The target is an ANTAR domain-containing protein from Cellulomonas pakistanensis: MTTPGPGADDRGDDREMWVLLEAQMERHATVNQAIGCLMARRGCDVDDALLILVEHCLHRHITIHEAATQALAGTV

The starting design is a minibinder of 89 residues: SEADALVRAVERRFDEIDDRMDRVEPKLERELRRGRSPRVERRYARFQAAKRLWRRLRSVLRELLRGRSRSVAASIRRLLDDEALVAIP

The site is largely helical. At one end, the target's Met17 and Trp18 meet the binder's first helix. The binder's second helix runs past the target's acidic Glu22 and Glu26, over Met25, His28 and Val31, and on to Asp47 and the hydrophobic Leu50, Leu51 and Val54. The third helix and the tail that follows it reach the target's Cys57, Leu58 and Ile64, beside a loop formed by His61, Ile62 and Thr63.

All structures and binding outcomes here are computed, not measured. Each design carries one or two edits to the binder and is compared with the baseline, the best design up to that point.

Asp82→Arg is predicted to leave the binder's hold on the target tighter than in the starting design. The aspartate, on the third helix, only grazes the target's Thr63. Arginine lies against that residue, hydrogen-bonds to the backbone of His61 and forms a salt bridge with Glu66, while the binder's Leu57 and Leu79 gain contact with the target's Ile64. A long, positive side chain appears to suit the loop's carbonyls and the nearby acid. This design becomes the baseline.

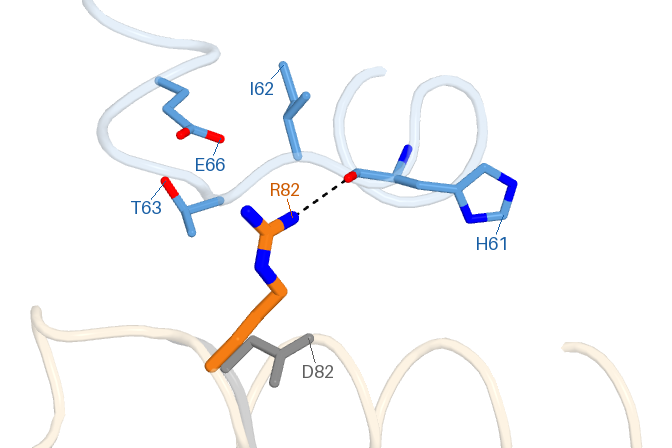
Asp82→Arg beside the target's His61, Ile62, Thr63 and Glu66, with the old side chain gray, the new one orange and target residues blue. Throughout, dashed lines are the polar contacts of just the one model drawn; a bond that most other predictions lack is treated as absent in the text.

The Glu31→Ile, Glu83→Asp form of the binder is expected to grip the target less tightly. On the first helix, Glu31 rests against the target's Trp18 and hydrogen-bonds to it; isoleucine touches Asp14 instead, and the binder's Lys27 loses its salt bridge to that aspartate. In the tail, Asp83 keeps the glutamate's contacts with the target's Thr63 and Ile64. The visible losses are on the first helix, but either edit could be responsible, and neither is kept.

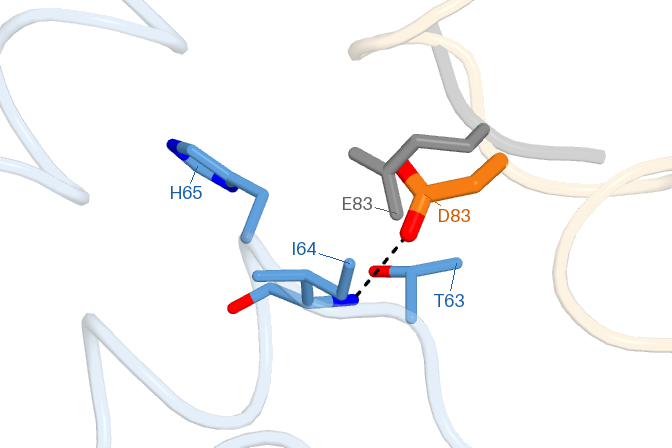
Glu83→Asp near the target's Thr63, Ile64 and His65.

Ala50→Met with Leu79→Phe: a better binder, by prediction. On the second helix, alanine reaches only the target's His28, whereas methionine spreads across Leu21, Gln24, Met25 and His28. On the third, phenylalanine retains the target's Cys57 and Ile64 and trades Thr63 for Leu58. The binder's Arg82 also gains hydrogen bonds to the backbone of the target's Cys57 and Ile62. Fuller coverage of hydrophobic surface plausibly outweighs some contacts lost elsewhere, though the credit cannot be divided. Both edits join Arg82 in the baseline.

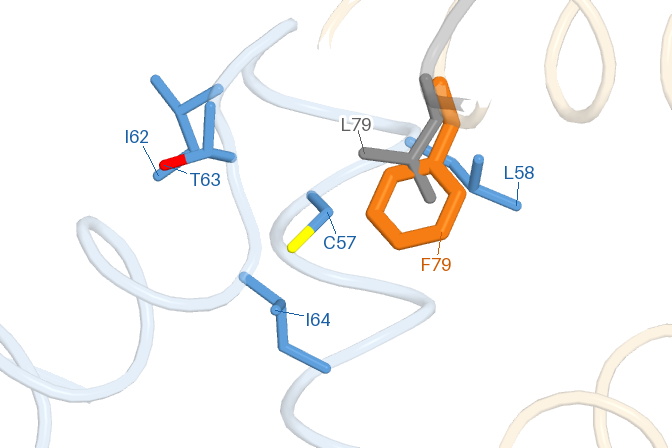
Leu79→Phe among the target's Cys57, Leu58, Ile62, Thr63 and Ile64.

Applied to this baseline, Glu31→Ala with Leu85→Phe is predicted to be neutral for binding. Alanine gives up the contact with the target's Trp18, while phenylalanine in the tail settles against Gln24 and His28, which leucine only brushes. The changes may cancel, or both may be unimportant. The baseline stands.

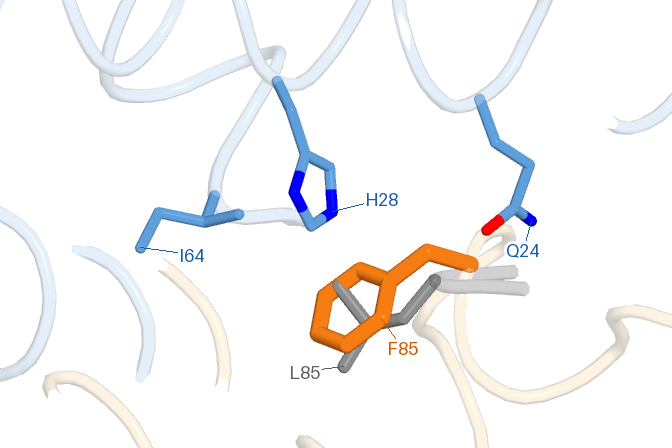
Leu85→Phe with the target's Gln24, His28 and Ile64.

Ala49→Leu with Arg56→Tyr, both on the second helix, leaves the modelled hold looser. Leucine fails to keep even the alanine's faint contact with the target's Asn32. Tyrosine preserves the contact with the target's Val46 but, being uncharged, cannot replace the salt bridge to Asp47. That loss is the likelier cause, although the paired edits leave it unproven. Both are dropped.

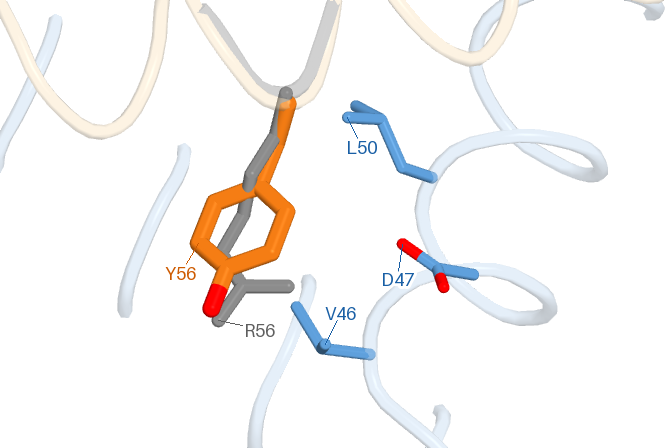
Arg56→Tyr beside the target's Val46, Asp47 and Leu50.

The Leu85→Phe, Ala87→Ile form is predicted to grip about as tightly as the baseline. Phenylalanine leans on the target's His28, and isoleucine firms up a marginal contact with Leu20. Extra hydrophobic bulk in this part of the tail seems to earn little, and it is not carried forward.

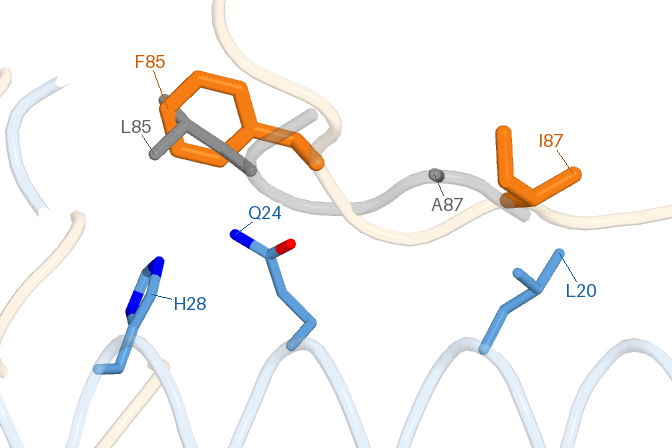
Leu85→Phe and Ala87→Ile near the target's Leu20, Gln24 and His28.

Glu31→Ala alone: essentially no change in computed binding. The contact with the target's Trp18 disappears at no evident cost, so it looks dispensable. This also suggests that Phe85 was not masking a penalty in the earlier pairing. The baseline keeps its glutamate.

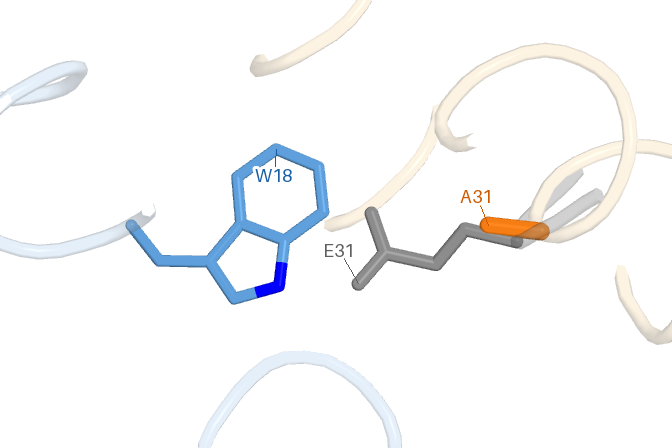
Glu31→Ala beside the target's Trp18.

Leu53→Gly with Leu85→Ile is predicted to be neutral. Leu53, on the second helix, covers the target's His28 and Val31, and glycine leaves only a trace of contact with His28. Meanwhile Ile85 makes a backbone hydrogen bond to the target's Gln24, and the binder's Arg56 gains contact with the target's Leu50. These gains may offset the loss, so Leu53 is not shown to be dispensable on its own. Neither edit is adopted.

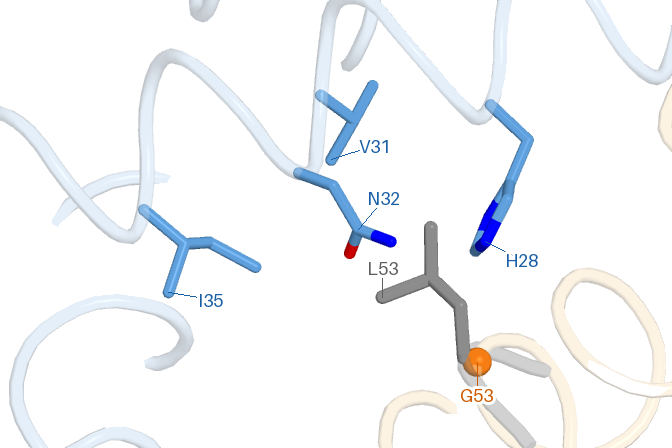
Leu53→Gly facing the target's His28, Val31, Asn32 and Ile35.

Glu31→Gln leaves the predicted hold much as it was, and the baseline stays. The amide rests on the target's Trp18 as the acid does. With alanine also tolerated, this position seems to need neither charge nor length. The earlier setback may therefore reflect isoleucine in particular, or the accompanying Asp83.

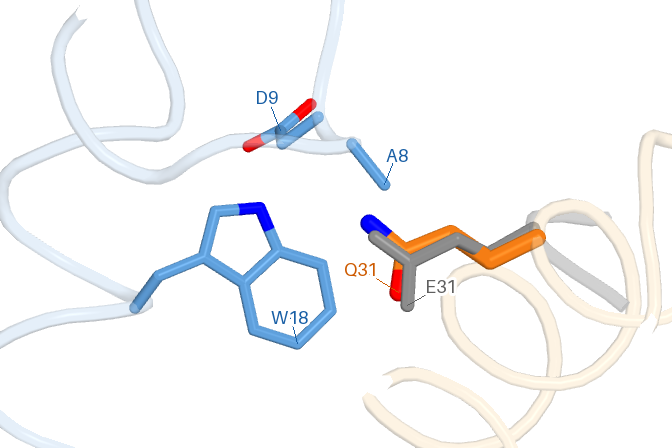
Glu31→Gln with the target's Ala8, Asp9 and Trp18.

The Ile76→Phe form is predicted to grip far less tightly. Both side chains touch the target's Leu58 from the third helix, but with phenylalanine the binder's Arg82 loses its contact with His61 and its hydrogen bonds to the backbone of Cys57 and Ile62. The larger ring probably shifts the helix enough to pull the arginine off the target. Isoleucine is retained.

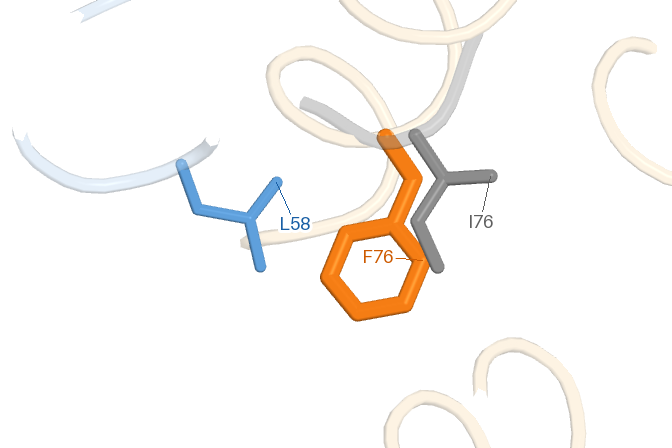
Ile76→Phe against the target's Leu58.

Arg30→Ala: no appreciable change in predicted binding. This first-helix arginine pairs with the target's Asp14 in the starting design, but in the current baseline it has no lasting contact, and alanine has none either. The baseline is unchanged.

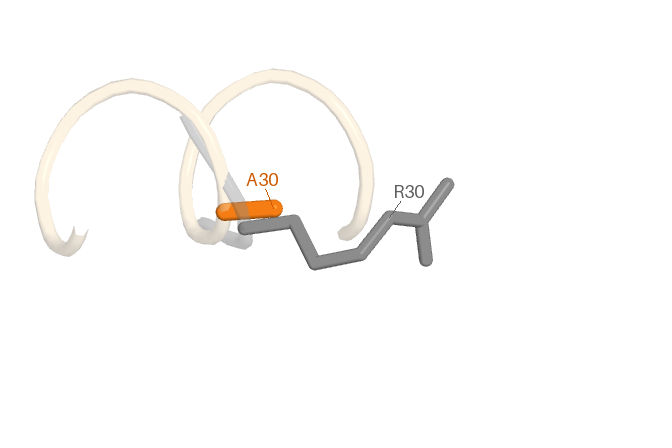
Arg30→Ala, with no target residue near enough to be drawn.

Ala49→Thr is expected to be neutral for binding. Like alanine, threonine only skims the target's Asn32, and its hydroxyl adds no hydrogen bond across the interface. The position appears peripheral, and the edit is set aside.

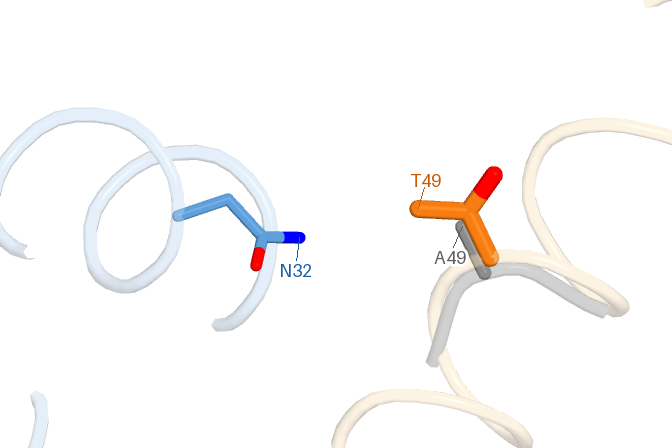
Ala49→Thr near the target's Asn32.

Arg43→Ala leaves the computed hold looser. Alanine still touches the target's Trp18 from the second helix, but the salt bridge to Glu22 is gone. The binder's Arg46 also loses its pairing with the target's Glu22 and Glu26, and its Lys27 slips off Trp18. The binder's Arg39 takes up Glu22, apparently without making up the difference. Arg43 seems to support a wider network of charges, and it stays.

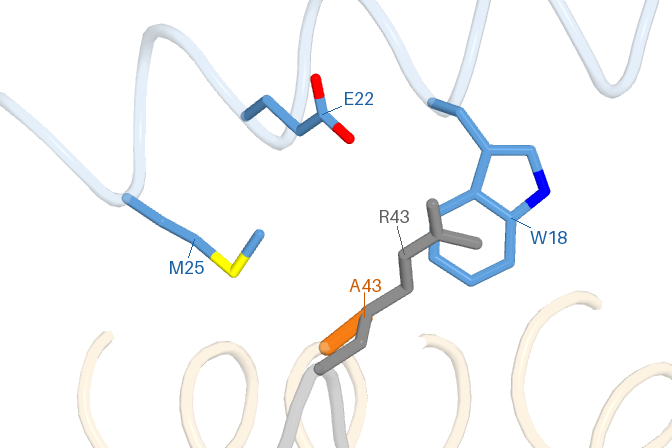
Arg43→Ala with the target's Trp18, Glu22 and Met25.

The Met50→Arg form is predicted to grip far less tightly. Where methionine fits closely against the target's Leu21, Gln24, Met25 and His28, arginine makes only glancing contacts. The binder's Arg46 again loses its salt bridges, and its Lys27 leaves the target's Trp18. A charged group is costly to bury without a partner, which probably unsettles this whole stretch of the interface. Methionine remains.

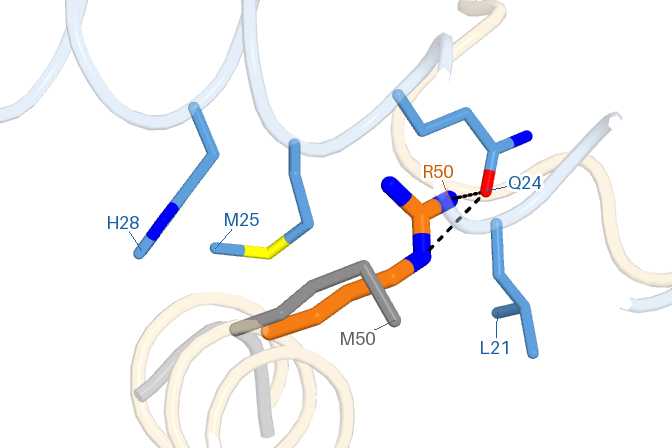
Met50→Arg among the target's Leu21, Gln24, Met25 and His28.

Phe79→Met with Arg82→Ala: a worse binder, as modelled. Methionine keeps the target's Cys57 but lets go of Leu58 and Ile64. Alanine cannot make the arginine's hydrogen bonds to the target backbone and merely brushes Thr63. A new contact between the binder's Ser75 and the target's Leu58 does not appear to compensate. The result agrees with the earlier gain from Arg82, but does not isolate the worth of Phe79. Both edits are discarded.

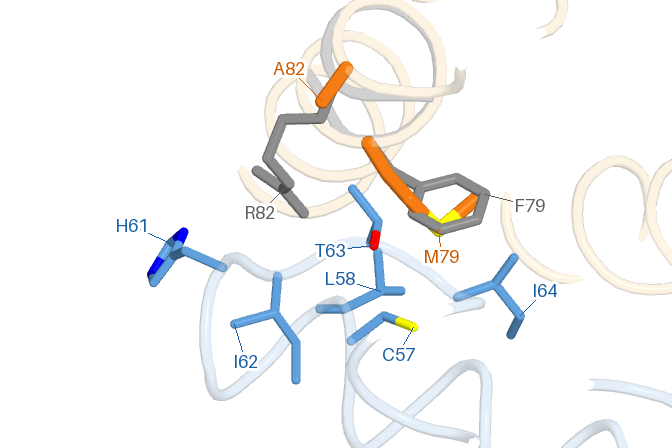
Phe79→Met and Arg82→Ala beside the target's Cys57, Leu58 and His61 through Ile64.

Pro89→Asn is predicted to be neutral. The terminal proline lies on the target's Met17 and Leu20, while asparagine finds no stable contact. Chain ends are often mobile, which may be why this contact counts for little. The baseline keeps proline.

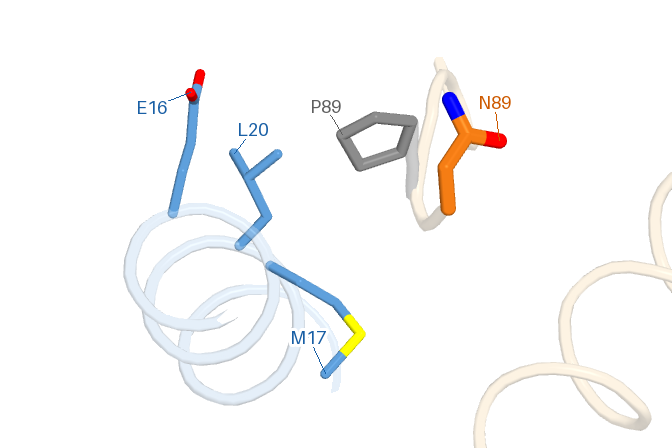
Pro89→Asn near the target's Glu16, Met17 and Leu20.

Arg46→Leu leaves the predicted hold looser. Leucine preserves the second helix's contact with the target's Met25 but offers nothing to Glu22 and Glu26, and the binder's Leu57 comes away from the target's Leu50. Arginine likely suits this spot because its aliphatic stem covers the methionine while its charged tip pairs with the acids. It is retained.

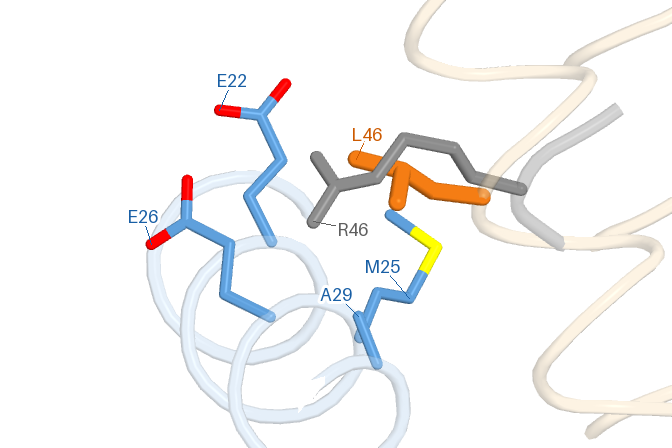
Arg46→Leu with the target's Glu22, Met25, Glu26 and Ala29.

The Met50→Leu, Arg56→Ser form is expected to grip far less tightly. The shorter, branched leucine keeps the target's Met25 and His28 but misses Leu21 and Gln24. Serine loses the target's Val46 and the salt bridge to Asp47, and the binder's Leu57 also parts from the target's Leu50. Added contacts from the tail do not rescue the design. Both edits weaken the second helix's contacts, so their shares cannot be separated, and neither is kept.

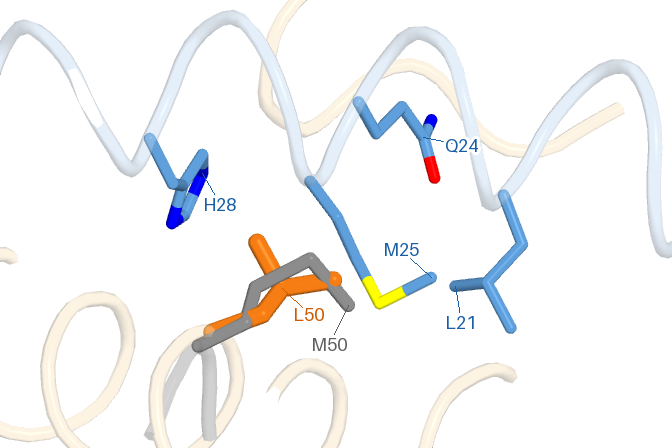
Met50→Leu among the target's Leu21, Gln24, Met25 and His28.

The best design overall carries Ala50→Met, Leu79→Phe and Asp82→Arg. It is predicted to bind better than the starting design, and its interface is modelled with confidence.

Its sequence is: SEADALVRAVERRFDEIDDRMDRVEPKLERELRRGRSPRVERRYARFQAMKRLWRRLRSVLRELLRGRSRSVAASIRRFLDREALVAIP

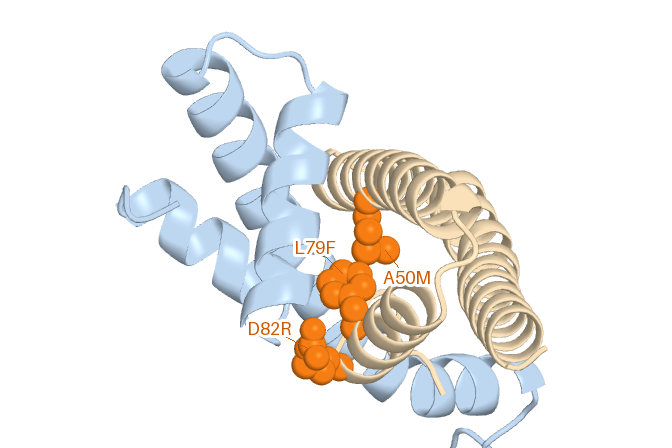
The final complex, with the target pale blue, the binder pale orange and the side chains that differ from the start as orange spheres.

The predictions favor a binder that combines well-fitted hydrophobic side chains with arginines placed at the target's acids and backbone carbonyls. On the second helix, they favor a long, flexible, uncharged residue at position 50, with methionine spanning the target's Leu21, Gln24, Met25 and His28. They also favor arginines at 43 and 46 for the target's Glu22 and Glu26 and, on evidence from paired edits only, at 56 for Asp47. The binder's Leu57, Val60 and Leu64 cover the target's Leu50, Leu51 and Val54, but their importance is untested.

On the third helix, the favored arrangement is a compact isoleucine at 76 against the target's Leu58, an arginine at 82 reaching the backbone around His61 and Ile62, and, less certainly, a phenylalanine at 79 across Cys57, Leu58 and Ile64. Binder positions 30, 31, 49, 85, 87 and 89 accept at least some substitutions with no predicted gain or loss. The changes to avoid are a charge at 50, an aromatic ring at 76, and removal of the arginines that face the target's acids and loop.